The target is a glycosyltransferase from Lactobacillales, possibly a single domain of it.

Target sequence: MIFVIVGTHEQQFNRLLIAMDGLVQKSVINEPVILQTGFSDYIPQNCQWKKFLTAQEIESNIKQARIVITHGGPASFIASLQVGKIPIVVPRQKKYGEHINNHQLDFVKFIEKKQNNIIPVYDIRNLENIIINYDSEVKKKDNKGLTNTQNFNQKFSEIVDDIFPK

Starting minibinder sequence: DIEKLKKAVEKFLKQVDPNDPKQRKAGKQLKKYKDEAIEAFEKGDEDEYYKKLFKILNIAFDNTDDFELIMELMMLFN

In silico complex, binder last:
Amino acid sequence: MIFVIVGTHEQQFNRLLIAMDGLVQKSVINEPVILQTGFSDYIPQNCQWKKFLTAQEIESNIKQARIVITHGGPASFIASLQVGKIPIVVPRQKKYGEHINNHQLDFVKFIEKKQNNIIPVYDIRNLENIIINYDSEVKKKDNKGLTNTQNFNQKFSEIVDDIFPK
Amino acid sequence: DIEKLKKAVEKFLKQVDPNDPKQRKAGKQLKKYKDEAIEAFEKGDEDEYYKKLFKILNIAFDNTDDFELIMELMMLFN
Repeated sequence: MIFVIVGTHEQQFNRLLIAMDGLVQKSVINEPVILQTGFSDYIPQNCQWKKFLTAQEIESNIKQARIVITHGGPASFIASLQVGKIPIVVPRQKKYGEHINNHQLDFVKFIEKKQNNIIPVYDIRNLENIIINYDSEVKKKDNKGLTNTQNFNQKFSEIVDDIFPK
Repeated sequence: DIEKLKKAVEKFLKQVDPNDPKQRKAGKQLKKYKDEAIEAFEKGDEDEYYKKLFKILNIAFDNTDDFELIMELMMLFN
């Protein structure tokens, strides 16, 4: 299954949700898709969805997912890295009204240059091809940062708790 | 956030090899940028705060292989 996290920022992230729902509608995606929609107003027609998830639901979905797709918040995509999965990361952008600034965009660009452990998507039109070719895109990536904490289970639980701060 | 920043910087400074001039320089720069980030945060200067966080993260990527520390610093951007 594919698990999508848009985060909890008050601005809309319908650009990602509409794209994912459309890919299921067109049968480009033929597996279950679960969308965490947050404050976004778009109502998916072809995907399972919930606005907010518990830490246990997030952990379970990340562990079960074949592909994890996240916004540009580090808690969300680090959680994927911690379970050995290279995330597709779609940063929120000010020009689309998705954030009040470009901090997510700037951060994702920085990480792309430093780590090579995420698949960034800046133009949503590229998302279809990235999903179709996910296995080959992952082969280009370095999973070095994924595995080396002796406290893995504790660190993973802490990261997941920070995805939706209380 | 400020407490997490202080803890991460302290963790980095404990790892500095005092016999390595590059690591000593990195430690001094990182301490300076931490103090500037705290000052920006207290003034409510969000853009300057983020600018200093990027400088700190860049120093860490260039000077440590402690991935736990790198992740702690990245979480400050959440």

All structures and binding outcomes here are computed predictions, not measurements.

## Design 1

Q: The starting binder is the first template, the design to edit and compare against. In its helix 3, L57 and N58 rest against target F110, and N58 hydrogen-bonds to target K114. Do L57I and N58Y together bring about stronger predicted binding?

A: No, predicted binding weakens sharply. The binder cannot be placed reliably, so there are no contacts to explain the loss, and neither substitution can be blamed alone.

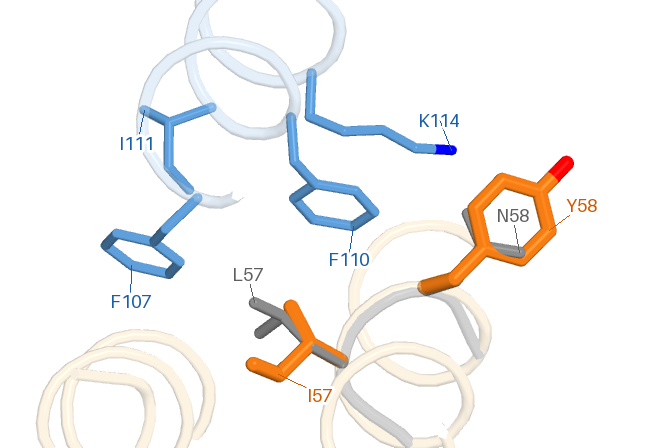
L57I and N58Y overlaid on the template's pose, with old side chains gray, new ones orange, and target F107, F110, I111 and K114 blue. The close-ups each come from a single predicted structure, whose polar contacts are dashed; only those that persist from model to model count as bonds in the text.

## Design 2

Q: Binder F61 in helix 3 touches target F110, I111, K114 and Q115, while binder F77 in helix 4 meets target F107. Is F61M with F77M an upgrade over the template?

A: No, it is a large predicted downgrade. M77 still reaches F107, but M61 loses I111, and binder M74 loses target F77. Flexible methionines may replace the rings poorly, though their separate effects are unknown.

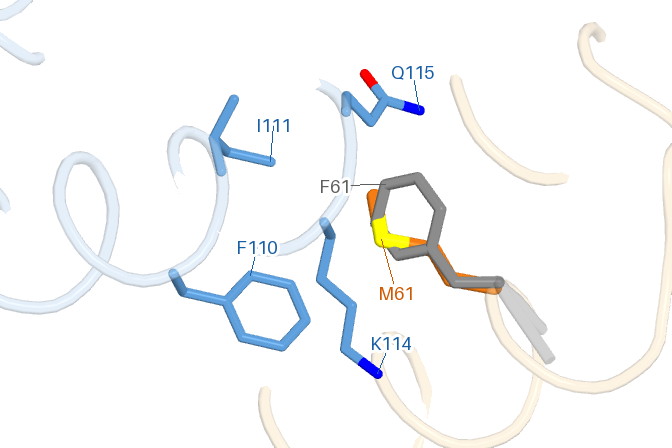
F61M beside target F110, I111, K114 and Q115.

## Design 3

Q: Binder F54 in helix 3 lies against target D106, F107 and F110, and binder F61 against F110, I111, K114 and Q115. How does F54L with F61L change binding?

A: It leaves predicted binding about as is. L54 keeps F110, L61 keeps F110 and K114, and binder D47 gains a hydrogen bond to target H103. The leucines may preserve enough hydrophobic cover. The template stays.

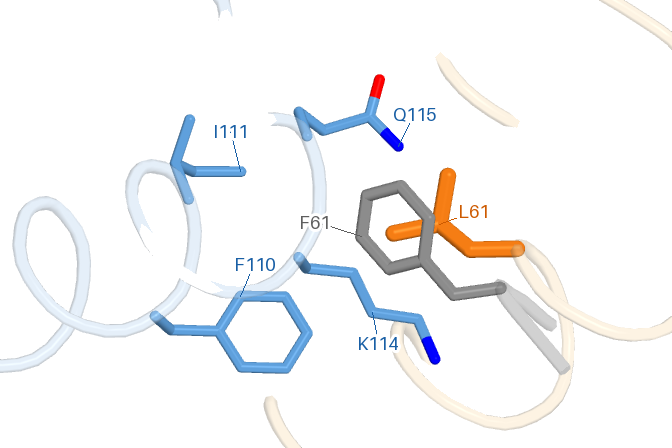
F61L beside target F110, I111, K114 and Q115.

## Design 4

Q: Binder L57 leans on target F110. Should L57Y go into the affinity-maturation round?

A: No; it seems to undermine predicted binding severely. No trustworthy pose emerges. One possibility is that tyrosine is too bulky or polar for the space that leucine fills.

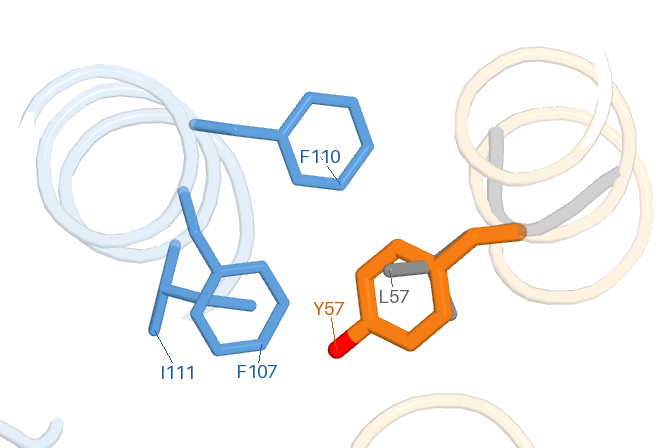
L57Y overlaid on the template's pose, near target F107, F110 and I111.

## Design 5

Q: Binder F77 sits against target F107. Does F77Y produce stronger binding than the template's?

A: No, modelled binding is far weaker. Y77 still meets F107, but the binder shifts, parting its K4, E46 and F54 from target D162, H103 and D106, respectively. Tyrosine adds only a hydroxyl, which suggests that this spot accommodates the extra polar group poorly.

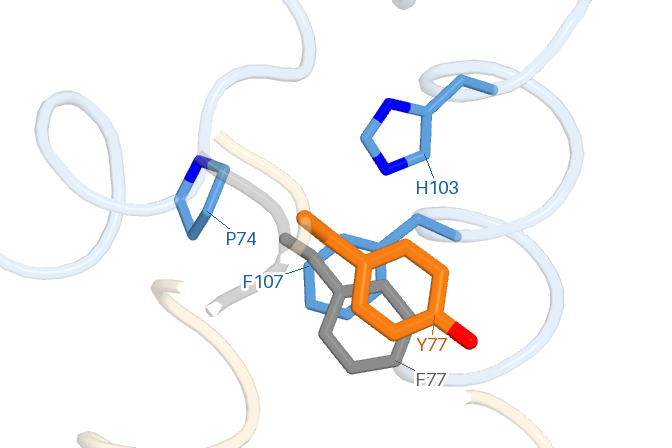
F77Y with target P74, H103 and F107.

## Design 6

Q: Binder L57 and N58 share target F110, with N58 also bonding to target K114. Is L57Y plus N58W an upgrade for binding?

A: No, the prediction is a steep downgrade, with no dependable placement of the binder. Adjacent large rings may crowd the site, but L57Y already does comparable harm alone, so this says little about tryptophan.

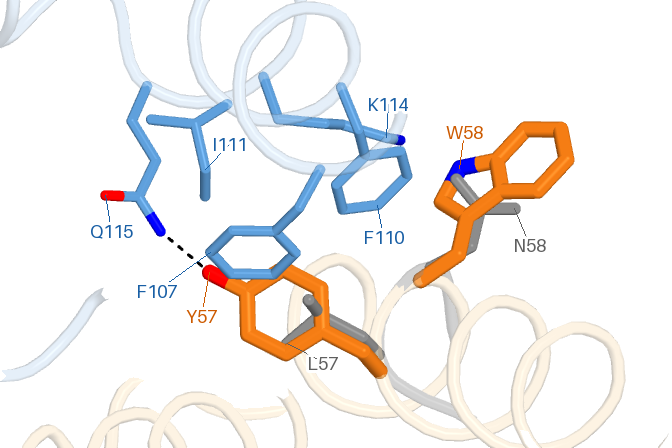
L57Y and N58W near target F107, F110, I111, K114 and Q115.

## Design 7

Q: Binder N58 touches target F110 and hydrogen-bonds to target K114. Explain briefly how N58V alone changes binding.

A: It erodes predicted binding heavily and leaves the pose uncertain. Valine's side chain cannot accept a hydrogen bond from lysine, so the lost polar partner is a plausible cause. Its branching near the backbone may also fit badly.

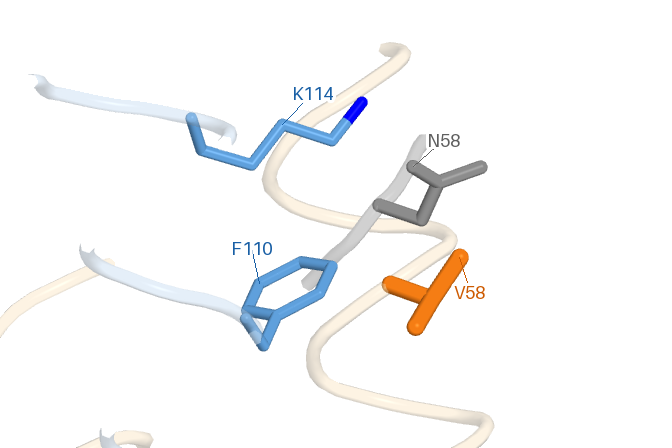
N58V with target F110 and K114.

## Design 8

Q: The ring of binder F61 spans target F110, I111, K114 and Q115. Does F61S belong in the affinity-maturation round?

A: It is optional; predicted binding seems unaffected. However, the binder adopts a different pose, with S61 against target P74 and a backbone hydrogen bond to target H103. The tie therefore does not show that serine can do the ring's job. The template keeps F61.

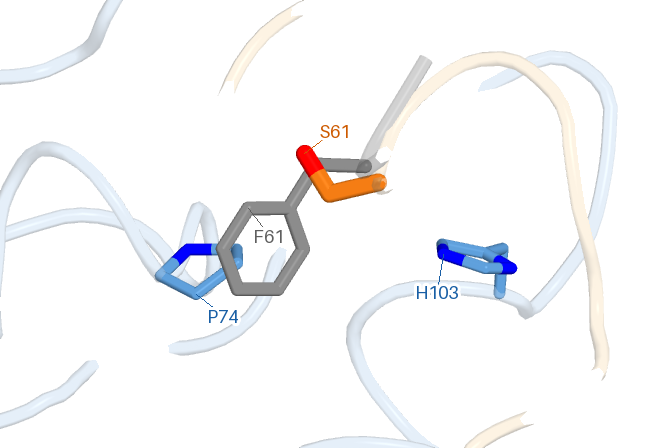
F61S near target P74 and H103, with the old binder overlaid on the new pose.

## Design 9

Q: Binder L57 and N58 both contact target F110, and N58 reaches target K114. Do L57V and N58F strengthen binding relative to the template?

A: No, computed binding weakens greatly, and no pose can be trusted. Valine shortens the side chain at 57 while phenylalanine removes the polar group at 58. Either or both could be responsible.

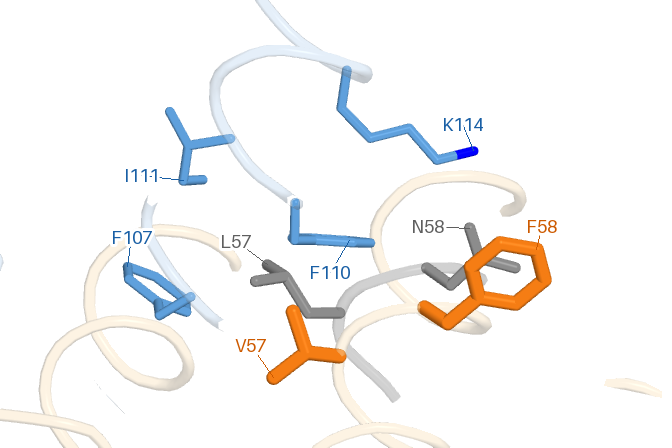
L57V and N58F near target F107, F110, I111 and K114.

## Design 10

Q: Binder F54 covers target D106, F107 and F110. Is F54L by itself an upgrade over the template?

A: No, it is a predicted sideways move and is not kept. The pose shifts, and L54 holds F107 and F110 while letting go of D106. An aliphatic side chain apparently serves about as well as a ring against these phenylalanines.

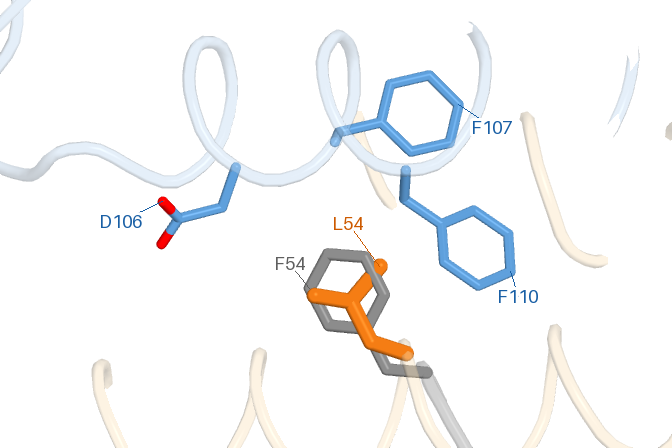
F54L with target D106, F107 and F110.

## Design 11

Q: Binder N58 contacts target F110 and K114, and binder F77 contacts target F107. What do N58D and F77V together do to binding?

A: They erode it in the prediction. D58 keeps F110 and forms a salt bridge with K114, and V77 still touches F107, but binder F54 loses F110. The new charge pair looks favorable, making the small valine the likelier culprit, although this design does not isolate it.

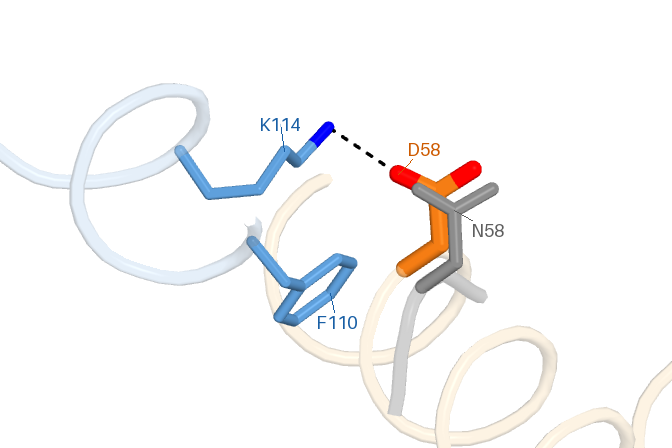
N58D with target F110 and K114.

## Design 12

Q: Binder E72 in helix 4 forms a salt bridge with target K155, and binder F54 meets target D106, F107 and F110. Should F54L with E72R go forward to affinity maturation?

A: No; the pair seems to undermine modelled binding. L54 retains those partners, but R72 finds no lasting contact. Since F54L alone is neutral, arginine probably causes the loss, perhaps by placing a positive charge near K155.

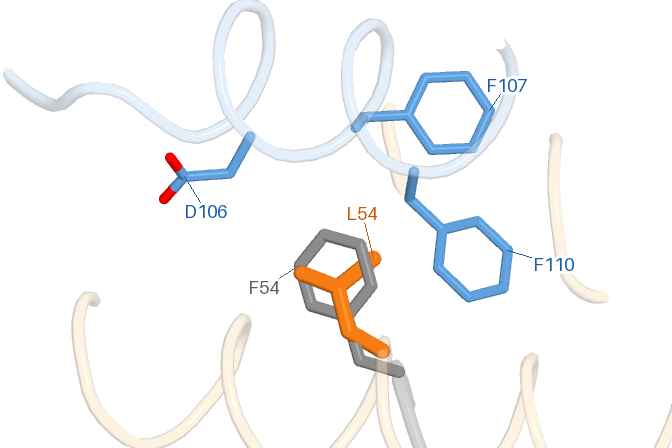
F54L beside target D106, F107 and F110.

## Design 13

Q: Again binder E72 pairs with target K155, and binder F54 lies on target D106, F107 and F110. Do F54L and E72Y bring about stronger binding?

A: No; predicted binding roughly matches the template, which stays. L54 touches F107 and F110, while Y72 hydrogen-bonds to target D162 and rests on target I163. These new contacts may make up for the missing salt bridge.

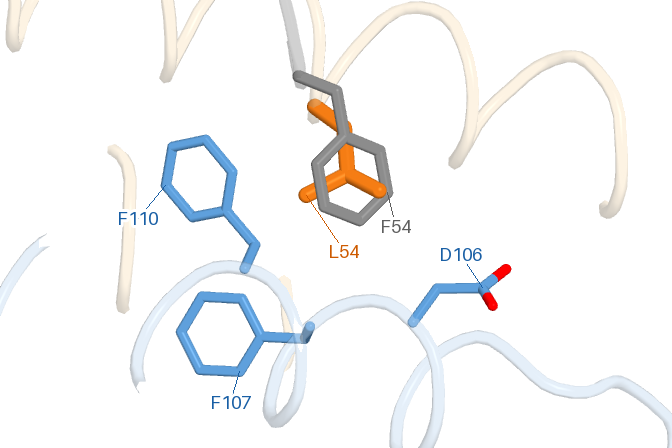
F54L near target D106, F107 and F110.

## Design 14

Q: Binder F67 in helix 4 touches G145 in a target loop. Is F67Q an upgrade over the template?

A: Yes, it is a predicted upgrade. Q67 still meets G145, while binder E68 gains target T149 and binder M75 gains target I159. Glycine offers a large ring little to grip, so a polar side chain may suit this loop and let the helix settle better. This design becomes the template.

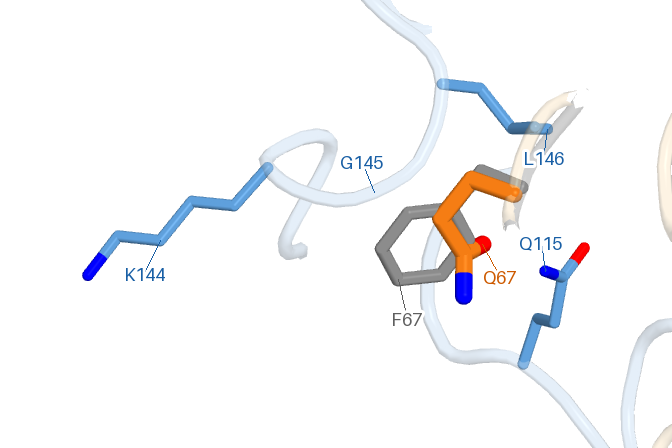
F67Q with target Q115, K144, G145 and L146.

## Design 15

Q: Binder N58 touches target F110 and hydrogen-bonds to K114. Binder M75 in helix 4 meets target A75, I78, I159 and D162. How does N58D with M75L change binding?

A: It boosts predicted binding. D58 stays against F110 and makes a salt bridge with K114, while L75 contacts only A75 and I78. The charge pair may hold better than the neutral hydrogen bond, and leucine may fit its hydrophobic patch neatly, but the credit cannot be divided. Both substitutions join F67Q in the template.

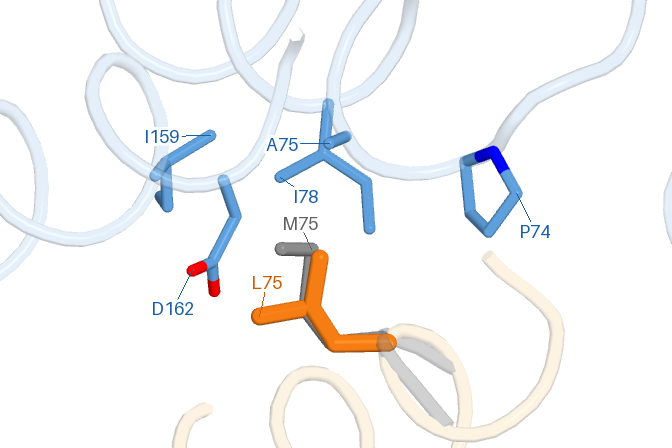
M75L with target P74, A75, I78, I159 and D162.

## Design 16

Q: In helix 3, binder Y50 rests on target H103 and binder L57 on target F110. Should Y50F with L57N enter the affinity-maturation round?

A: No; it seems to undermine computed binding badly. The binder takes another pose, where F50 only grazes target Q82 and F152, and N57 just brushes target I78. Polar asparagine probably suits F110 poorly, though losing the hydroxyl at 50 may contribute.

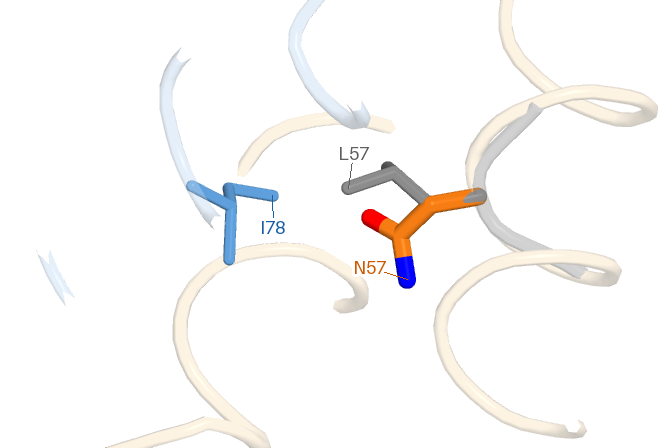
L57N near target I78, with the old binder overlaid on the new pose.

## Design 17

Q: Binder M71 in helix 4 now contacts target I78, K155 and I159. Does M71I give stronger binding than the template's?

A: No; expected binding is about equal, so M71 stays. I71 keeps I78 and trades the others for target L146, while binder Q67 gains L146 and binder E68 gains target N151. The gains and losses appear to balance.

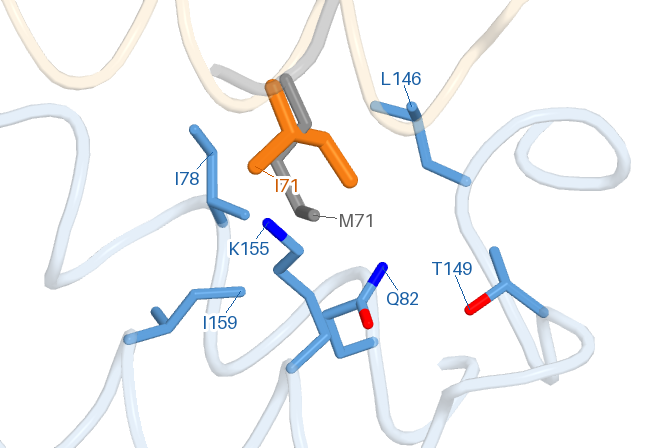
M71I with target I78, Q82, L146, T149, K155 and I159.

## What the predictions favor

The best design is design 15, carrying N58D, F67Q and M75L. It is predicted to bind far better than the starting binder, with a confidently modelled interface.

Final sequence: DIEKLKKAVEKFLKQVDPNDPKQRKAGKQLKKYKDEAIEAFEKGDEDEYYKKLFKILDIAFDNTDDQELIMELMLLFN

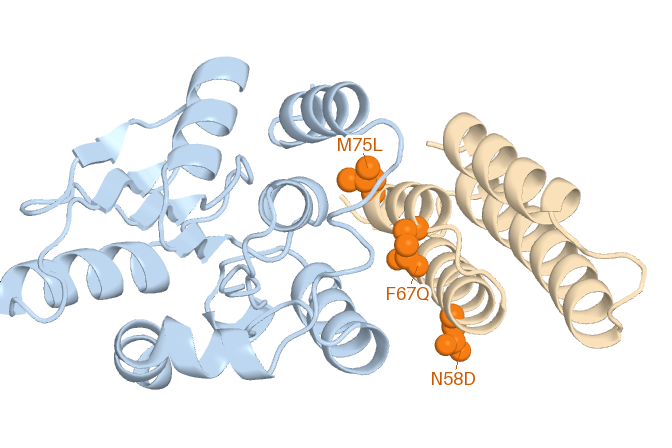
The final complex, with the target pale blue, the binder pale orange, and the side chains changed by N58D, F67Q and M75L as orange spheres.

The predictions favor a hydrophobic face built from binder helices 3 and 4. Binder F54, L57, F61, M74 and F77 cover the target patch of F107, F110 and I111, while binder M71, M74 and L75 gather around target I78. Leucine at 57 and phenylalanine at 77 are best retained, since every design changing either fares worse, although only the tyrosine substitutions are tested alone. There is more latitude elsewhere: leucine is tolerated at 54, alone or with leucine at 61, as is isoleucine at 71.

Around that face, the predictions favor polar side chains that complement the target. Binder D58 and D62 pair with target K114, binder E72 pairs with target K155, and glutamine does better than phenylalanine at 67, beside target G145. Position 58 appears to need a small hydrogen-bond acceptor, asparagine or aspartate. The changes to avoid, by these predictions, are tyrosine at 57 or 77, valine and probably aromatic residues at 58, and probably a positive charge at 72.